# Shaping a minibinder against a DUF488 domain-containing protein

Our target is a DUF488 domain-containing protein, with this sequence: MGIRIVRLGSERSPDEGPRIGTVRRPPRGVPRTEFARQNWYDLWYPNLAPSVETMKLGQQAGDAAKWQIFAKRFLAEMRQPDAARTIALLATLSHHANFSLGCYCQDESRCHRSILRTLLKDCQASILS

And here is the 69-residue minibinder we start from: MDDEDEDAALTPEQLARLVLQIIQQYRRENGSDSEESRETLKKIDEAYQETMASFEKDERAERGRRRRR

Co-folded model of the target and the binder:
């Protein structure tokens, strides 16, 4: 039982469970009825995505120093009650079910999903990949 | 962004949908009638309810600030 951290649009693992899109915008040019079939997501959950302002910092993050500024801002956002409670709940649920979290970025190390992975681990989540 | 559903789900509603899907998947894979399954489903529900209670506390506090003028 556990959480997979995935790139939205990637192939599903056989036992992946529901795929949660931690993004603020839907995939461009895709009808809503196709989101699950095309492996984008089954559930939309923008409160685990960076704010619009923080996303702008991430889009401009070309080096490690700028990435650290983005990560600090996103961490502050994830400490707000809504996000923090969701992360704690997902960590608890990871011991009883399979599900995945994802975002669009190709490289996890430059994506907020890498930070979500760390926050979930800090809450003792079961993380499979 | 021209779809009203992207703004329809507040955090409580999205959490409820997530927990429901997890419960449904658990039941499909494990059943719901064993003592172990019942205990697991109860733990999932308790975690969800505690999360919702915390969310309701914040809503009351914000309402209190907005009503005091």

Let's look at where they meet. The binder lays two helices across a largely hydrophobic surface. On the first, Leu15, Leu18 and Ile22 reach a patch formed by the target's Ile20, Leu43, Tyr45, Thr86, Leu93 and Phe99. The second follows a target helix from His96 back to Asp82, and there the binder's Asp58 forms a salt bridge with target Arg85.

Every structure and binding effect here is computed rather than measured, and may be mistaken.

## 1. Asp3Glu

If we introduce Asp3Glu, what we see is steady predicted binding. Binder Asp3 sits in a loop near the start of the chain, just grazing target Arg32. Glutamate keeps the charge and adds reach, but finds no lasting partner. A hydrogen bond appears elsewhere, between binder Thr11 and target Asp82, without a clear benefit. We keep the starting design.

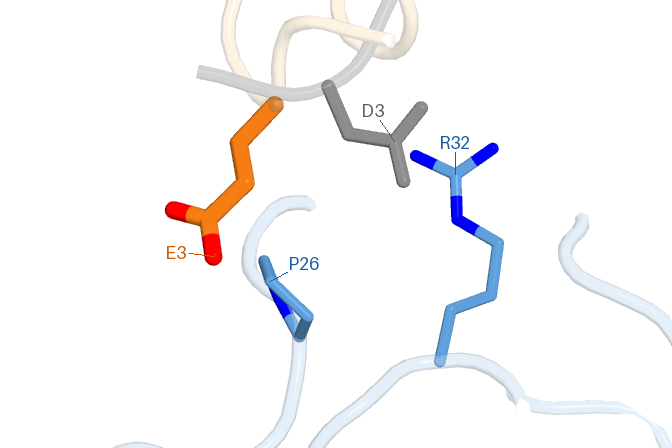
Asp3Glu near target Pro26 and Arg32, with the old side chain in gray, the new one in orange and target residues in blue. Dashes in these pictures mark polar contacts in a single prediction; only those that persist from model to model count as bonds in the text.

## 2. Leu15Phe + Gln21His + Glu29Leu

Carrying Leu15Phe + Gln21His + Glu29Leu, the binder is predicted to bind worse than the starting design. On the first helix, Leu15 normally rests against target Tyr45 and Thr86, Gln21 meets target Leu43, and Glu29 has no stable partner. The mutant cannot be placed reliably on the target. The new rings may crowd the interface, but we can't single out one mutation.

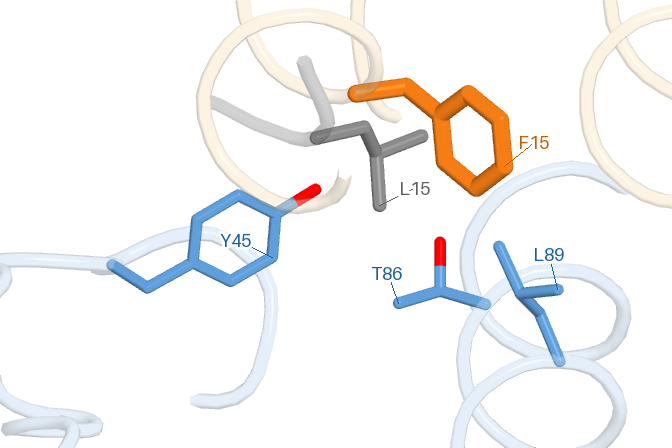
Leu15Phe beside target Tyr45, Thr86 and Leu89.

## 3. Gln21Val

For the Gln21Val mutant, we'd expect binding to be far stronger than the starting design's. Glutamine leans on target Leu43, while valine touches both Leu43 and Pro18. Those neighbors are nonpolar, so a compact hydrocarbon plausibly suits them better than a flexible amide that prefers water.

Other contacts shift too. Binder Gln25 settles against target Pro18, binder Thr11 hydrogen-bonds to target Asp82, and binder Leu15 lets go of target Tyr45. This becomes the best design so far.

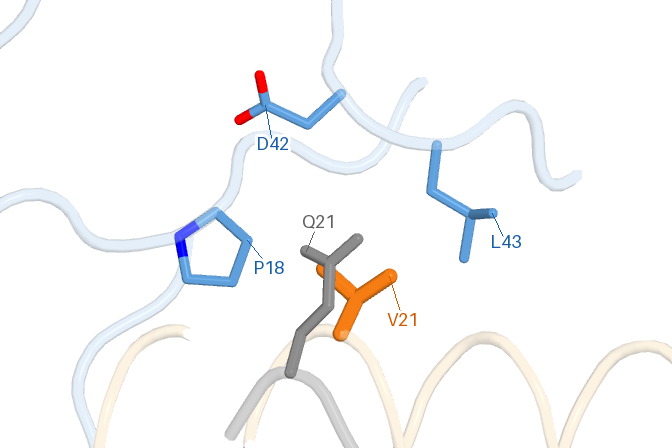
Gln21Val beside target Pro18, Asp42 and Leu43.

## 4. Leu18Met + Lys43Asn + Asp58Glu

The Leu18Met + Lys43Asn + Asp58Glu mutant is expected to show far weaker binding than the best design so far. Binder Leu18 nestles among target Ile20, Leu43, Tyr45 and Leu90, and methionine loses the tyrosine. On the second helix, Asn43 still meets target His96, while Glu58 keeps the salt bridge to target Arg85 and also touches Pro81. Losing leucine's branched shape is a reasonable suspect, though nothing here isolates it.

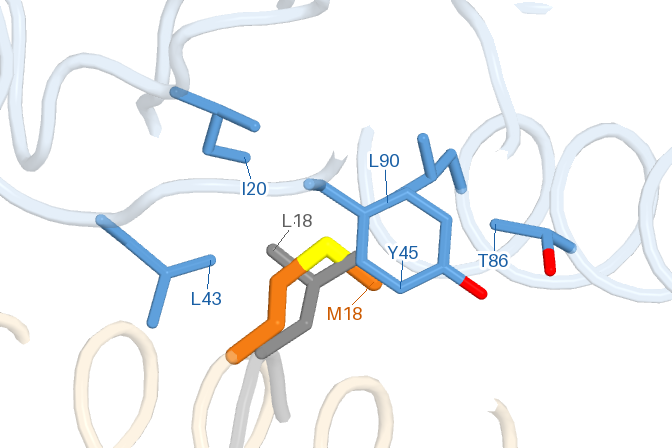
Leu18Met among target Ile20, Leu43, Tyr45, Thr86 and Leu90.

## 5. Leu15Tyr

If we introduce Leu15Tyr, we see much looser predicted binding. Binder Leu15 now lies against target Thr86 and Leu89, and with tyrosine no dependable bound arrangement emerges. The space probably can't take an aromatic ring, which would also fit the earlier mutant containing phenylalanine here.

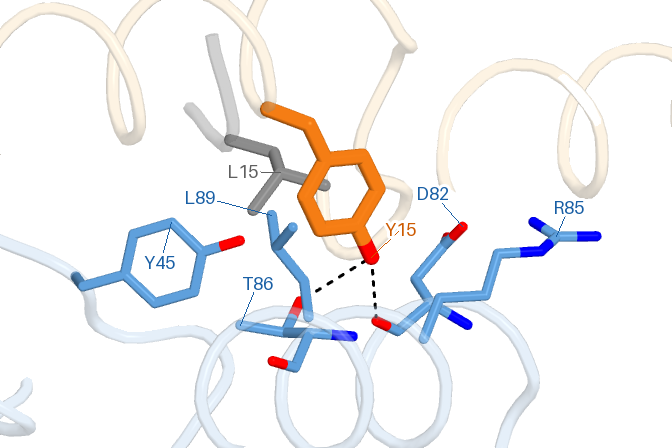
Leu15Tyr with target Tyr45, Asp82, Arg85, Thr86 and Leu89.

## 6. Ala8His + Gln14Met + Ser54Leu

Carrying Ala8His + Gln14Met + Ser54Leu, the binder is predicted to bind better than the best design so far. Position 8 makes no lasting target contact either way. Binder Gln14 touches target Tyr45 and Pro46, whereas methionine keeps only the tyrosine, a good chemical partner for its sulfur-containing side chain.

On the second helix, Ser54 touches and hydrogen-bonds to target Arg85. Leucine does both too, bonding through its backbone, and offers more hydrocarbon to the arginine's stem. Better nonpolar packing at either site could explain the gain, and we carry all three mutations forward.

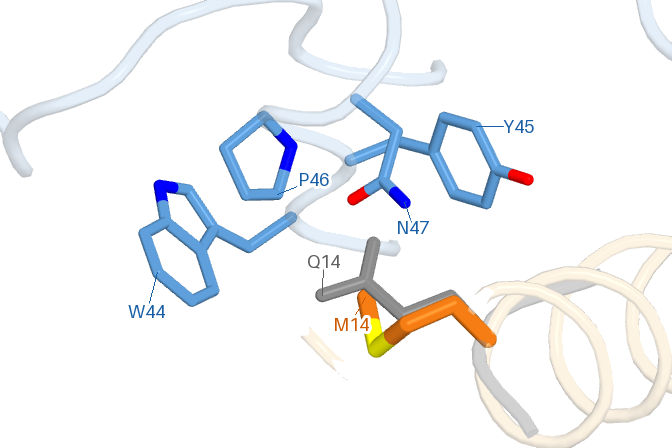
Gln14Met beside target Trp44, Tyr45, Pro46 and Asn47.

## 7. Phe55Met

For the Phe55Met mutant, we'd expect stronger binding than with the best design so far. Both side chains reach from the second helix to target Asp82 and Arg85. What's new is that binder Asp58 comes to rest on target Pro81. A flexible methionine may fit these charged neighbors more easily than a rigid ring, letting the helix settle. We keep it.

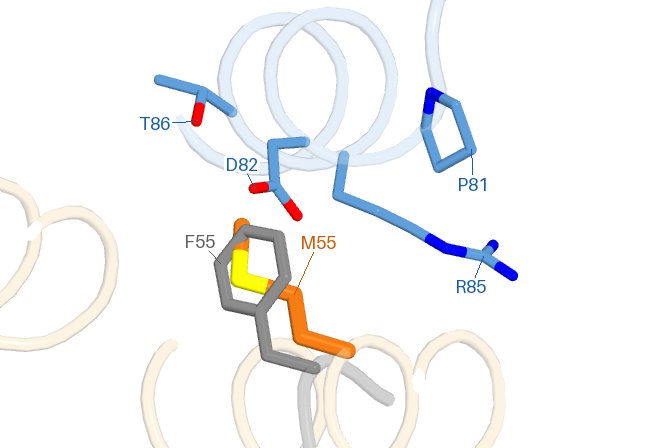
Phe55Met beside target Pro81, Asp82, Arg85 and Thr86.

## 8. Val19His + Ile44Val + Leu54Phe

The Val19His + Ile44Val + Leu54Phe mutant is expected to show much weaker binding than the best design so far. Beforehand, binder Val19 skims target Leu89 and Leu93, Ile44 presses on target Leu93 and His96, and Leu54 lies along target Arg85. Afterward we have no trustworthy complex to inspect. A polar ring beside leucines, a shortened side chain and extra bulk at the arginine could each contribute.

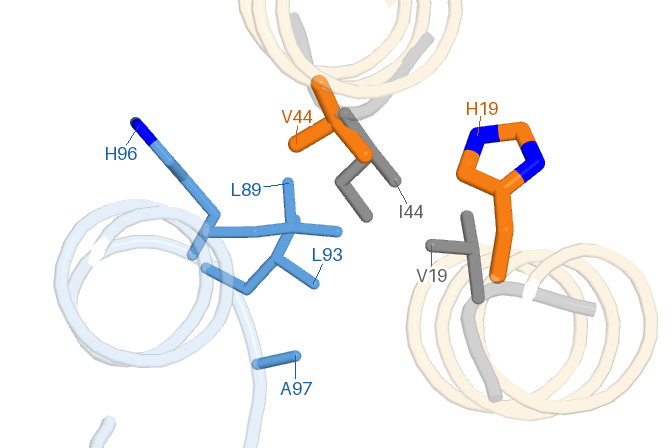
Ile44Val and Val19His with target Leu89, Leu93, His96 and Ala97.

## 9. Arg17Lys + Ile22Pro + Ala47Thr

If we introduce Arg17Lys + Ile22Pro + Ala47Thr, the prediction is far looser binding. Binder Arg17 and Ala47 only brush the target, but Ile22 sits against target Phe99. The mutant's placement is uncertain, so we must reason from chemistry. Proline lacks the backbone hydrogen that a helix needs, making it the likeliest cause, though an unproven one.

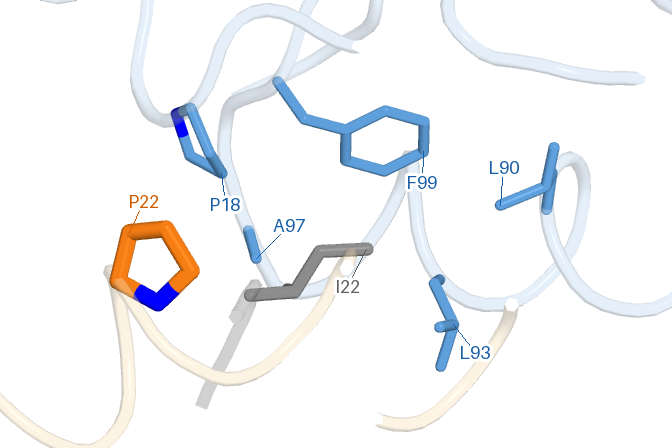
Ile22Pro, overlaid on the earlier design's pose, near target Pro18, Leu93 and Phe99.

## 10. Val19Met

Carrying Val19Met, the binder is predicted to bind like the best design so far. The longer side chain turns a glancing touch on target Leu93 into real packing, but binder Leu15 loses target Thr86. One change may offset the other, and we stay with valine.

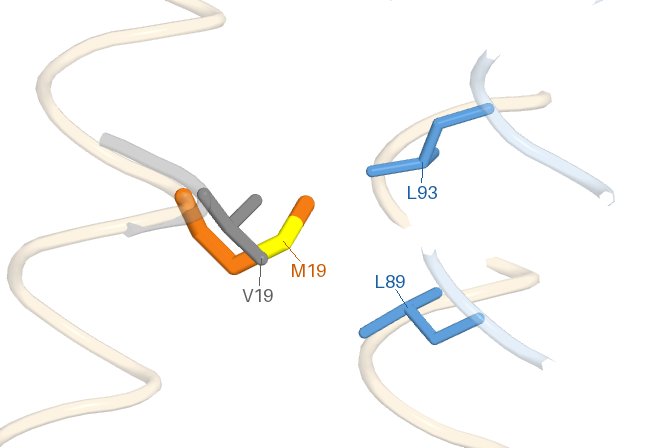
Val19Met beside target Leu89 and Leu93.

## 11. Thr11Asn

For the Thr11Asn mutant, we'd expect binding on par with the best design so far. Early in the first helix, threonine touches target Asp82 and hydrogen-bonds to it. Asparagine, another small hydrogen-bond donor, does the same job, so threonine stays.

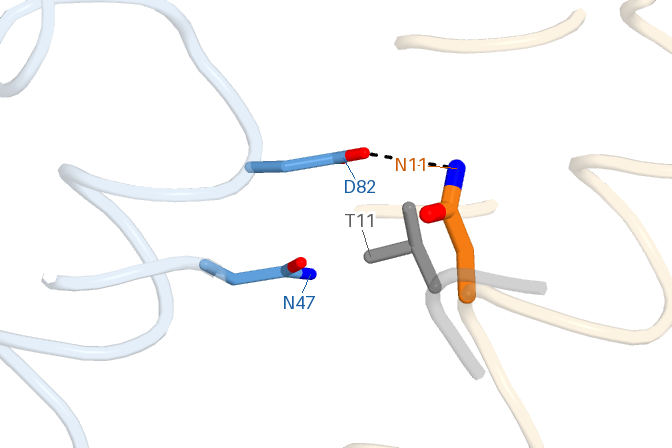
Thr11Asn beside target Asn47 and Asp82.

## 12. Thr11Asn + Glu29Gln + Glu36Lys

The Thr11Asn + Glu29Gln + Glu36Lys mutant is expected to match the best design so far. This time binder Asn11 loses target Asp82 and merely grazes target Asn47. Neither original glutamate has a stable target partner; Gln29 brushes target Asp15, and Lys36 remains free. The hydrogen bond from position 11 therefore looks dispensable. We adopt none of these mutations.

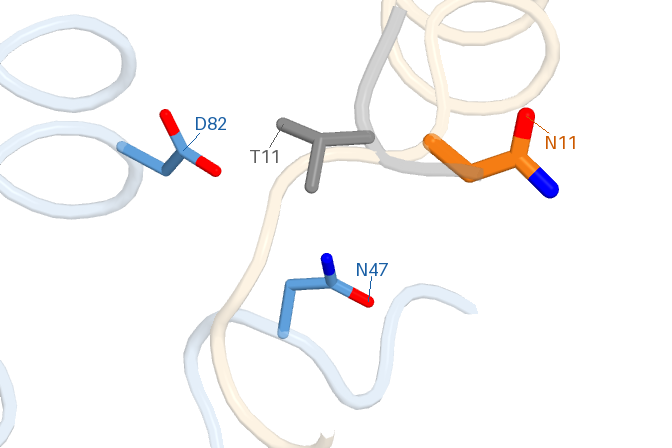
Thr11Asn in the triple mutant, with target Asn47 and Asp82.

## 13. Leu54Lys

If we introduce Leu54Lys, predicted binding holds steady. Lysine brings a positive charge close to target Arg85, yet lies against it as leucine does. Perhaps its hydrocarbon stem supplies the packing while water softens the repulsion. Leucine stays.

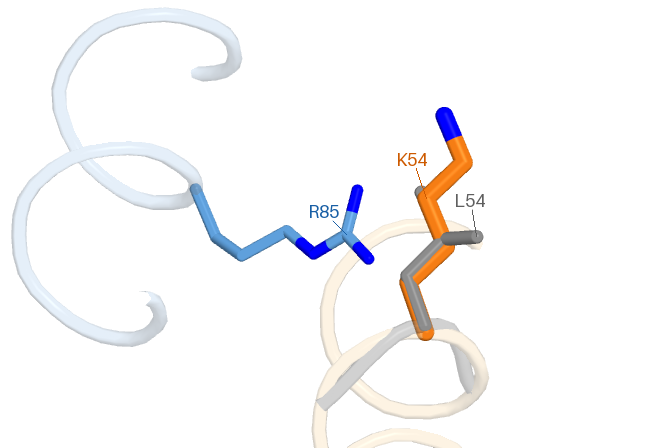
Leu54Lys beside target Arg85.

## 14. Leu18Phe + Ile44Tyr + Asp58Glu

Carrying Leu18Phe + Ile44Tyr + Asp58Glu, the binder is predicted to bind far worse than the best design so far. Binder Leu18 fills the hollow around target Ile20 and Leu90, Ile44 meets target Leu93 and His96, and Asp58 pairs with target Arg85. The mutant yields no convincing complex. Two aromatic rings may overfill the interface, although Asp58Glu appears in both mutants that change Leu18, so we can't clear it.

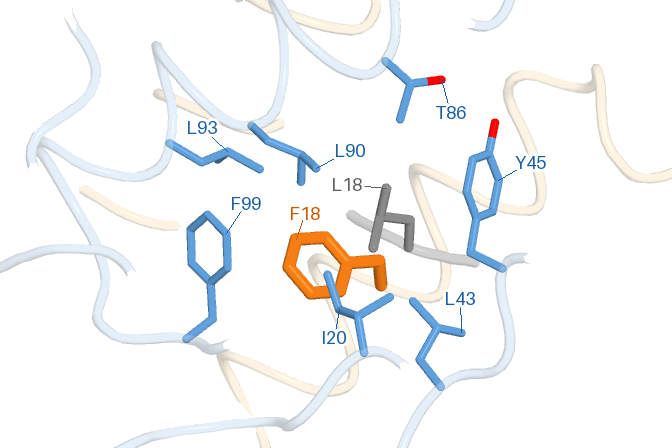
Leu18Phe among target residues including Ile20, Leu43, Tyr45 and Leu90.

## 15. Ile22Tyr + Gln25His + Met55Arg

For the Ile22Tyr + Gln25His + Met55Arg mutant, we'd expect much weaker binding than with the best design so far. Binder Ile22 normally touches target Phe99, Gln25 covers target Gly17 and Pro18, and Met55 meets target Asp82 and Arg85. We can't say where the mutant sits. Tyrosine may be too large, or the new arginine may repel the target's, but these effects aren't separated.

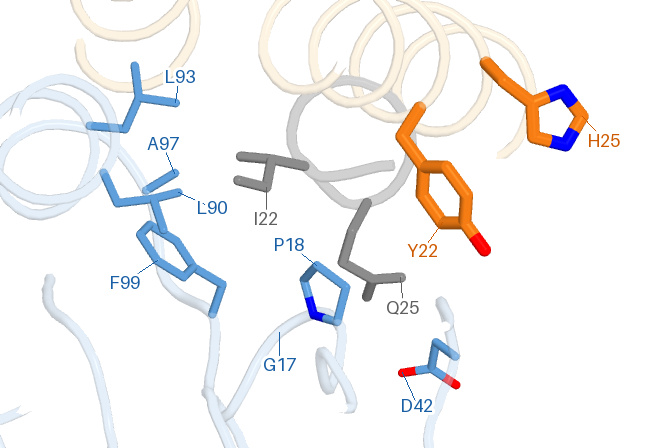
Ile22Tyr and Gln25His, overlaid on the earlier design's pose, near target Gly17, Pro18 and Phe99.

## 16. Lys43Ala

The Lys43Ala mutant is expected to bind about as well as the best design so far. Even alanine maintains this second-helix contact with target His96, suggesting that lysine's length and charge add little. With nothing gained, we keep lysine.

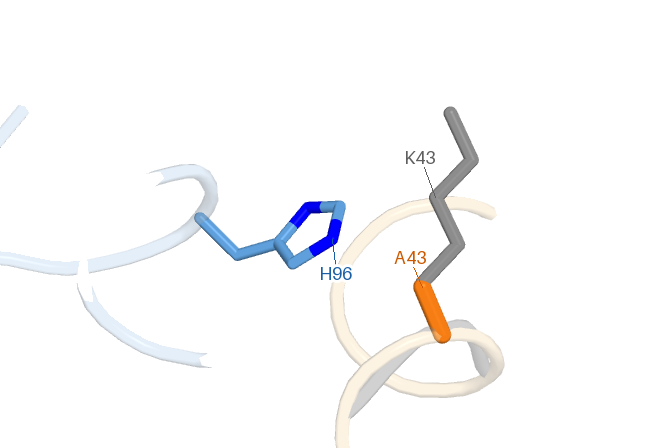
Lys43Ala beside target His96.

## 17. Tyr26Ala

If we introduce Tyr26Ala, we see looser predicted binding. Binder Tyr26 only skims target His96, and alanine loses that touch. So small a contact hardly explains the result. The ring may instead help brace the binder's own helices.

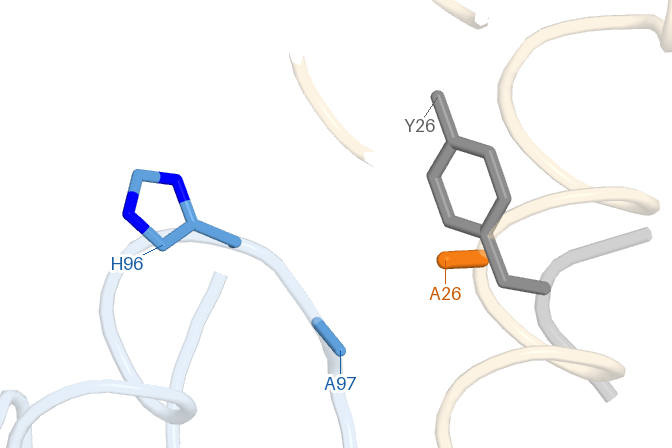
Tyr26Ala near target His96 and Ala97.

## 18. Glu50Arg

Carrying Glu50Arg, the binder is predicted to behave like the best design so far. Neither side chain engages the target from this spot on the second helix, which probably explains why reversing the charge matters so little. Glutamate stays.

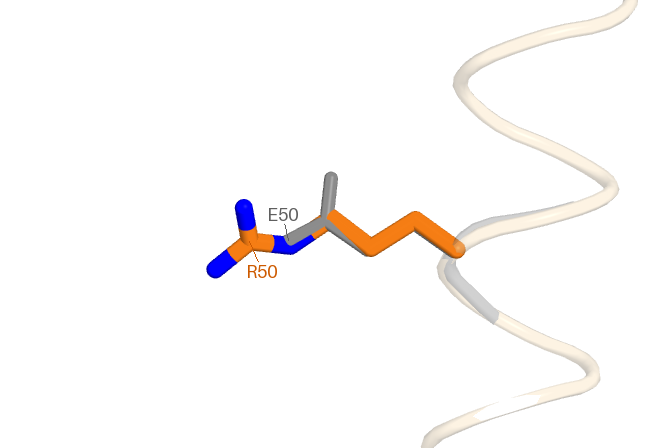
Glu50Arg, with no target residue close enough to be drawn.

## 19. Ile22Lys

For the Ile22Lys mutant, we'd expect far weaker binding than with the best design so far. Isoleucine offers target Phe99 a nonpolar surface, and with lysine the binder has no well-defined position. Burying a charge there is probably costly. Because this mutation comes alone, it points directly to the importance of position 22.

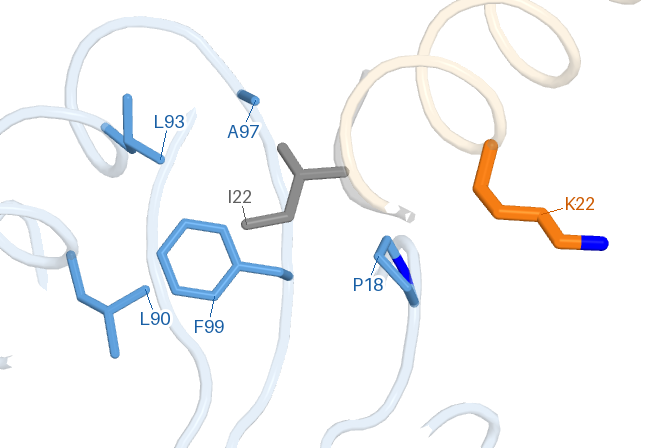
Ile22Lys, overlaid on the earlier design's pose, near target Leu90, Leu93 and Phe99.

## What this target wants

The best design overall carries Ala8His + Gln14Met + Gln21Val + Ser54Leu + Phe55Met. It is predicted to bind far better than the starting design, with a confidently modelled interface.

Here is its sequence: MDDEDEDHALTPEMLARLVLVIIQQYRRENGSDSEESRETLKKIDEAYQETMALMEKDERAERGRRRRR

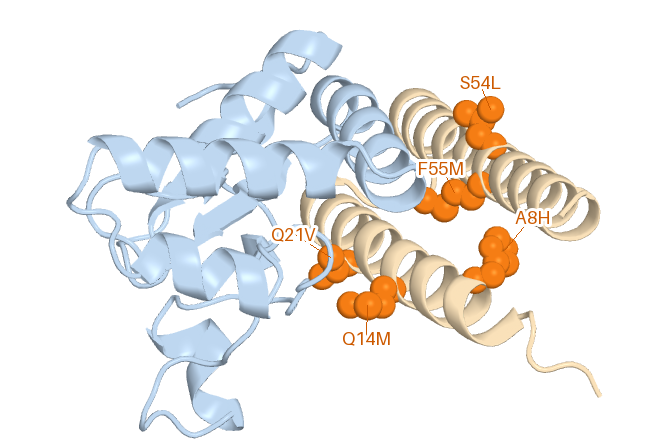
The final complex, with the target in pale blue, the binder in pale orange and side chains that differ from the start as orange spheres.

The predictions favor a core of branched, nonpolar binder side chains: Leu15 against target Thr86 and Leu89, Leu18 among target Ile20, Leu43, Tyr45 and Leu90, Ile22 against target Phe99, and Ile44 against target Leu93 and His96. Beside that core, the clearest gain comes from a compact valine at position 21, facing target Pro18 and Leu43.

Around target Arg85, they favor flexible methionine at binder position 55, accept leucine or lysine at 54, and retain the salt bridge from Asp58. Binder Met14 may help at target Tyr45, though it is never tested alone, and binder Tyr26 is worth keeping despite its faint contact. Binder positions 3, 11, 43 and 50 tolerate the single mutations tried.

What the predictions discourage is tyrosine at binder position 15 and lysine at 22. Less directly, the combined mutants warn against replacing Leu18, putting proline in the first helix, or crowding the core with aromatic rings.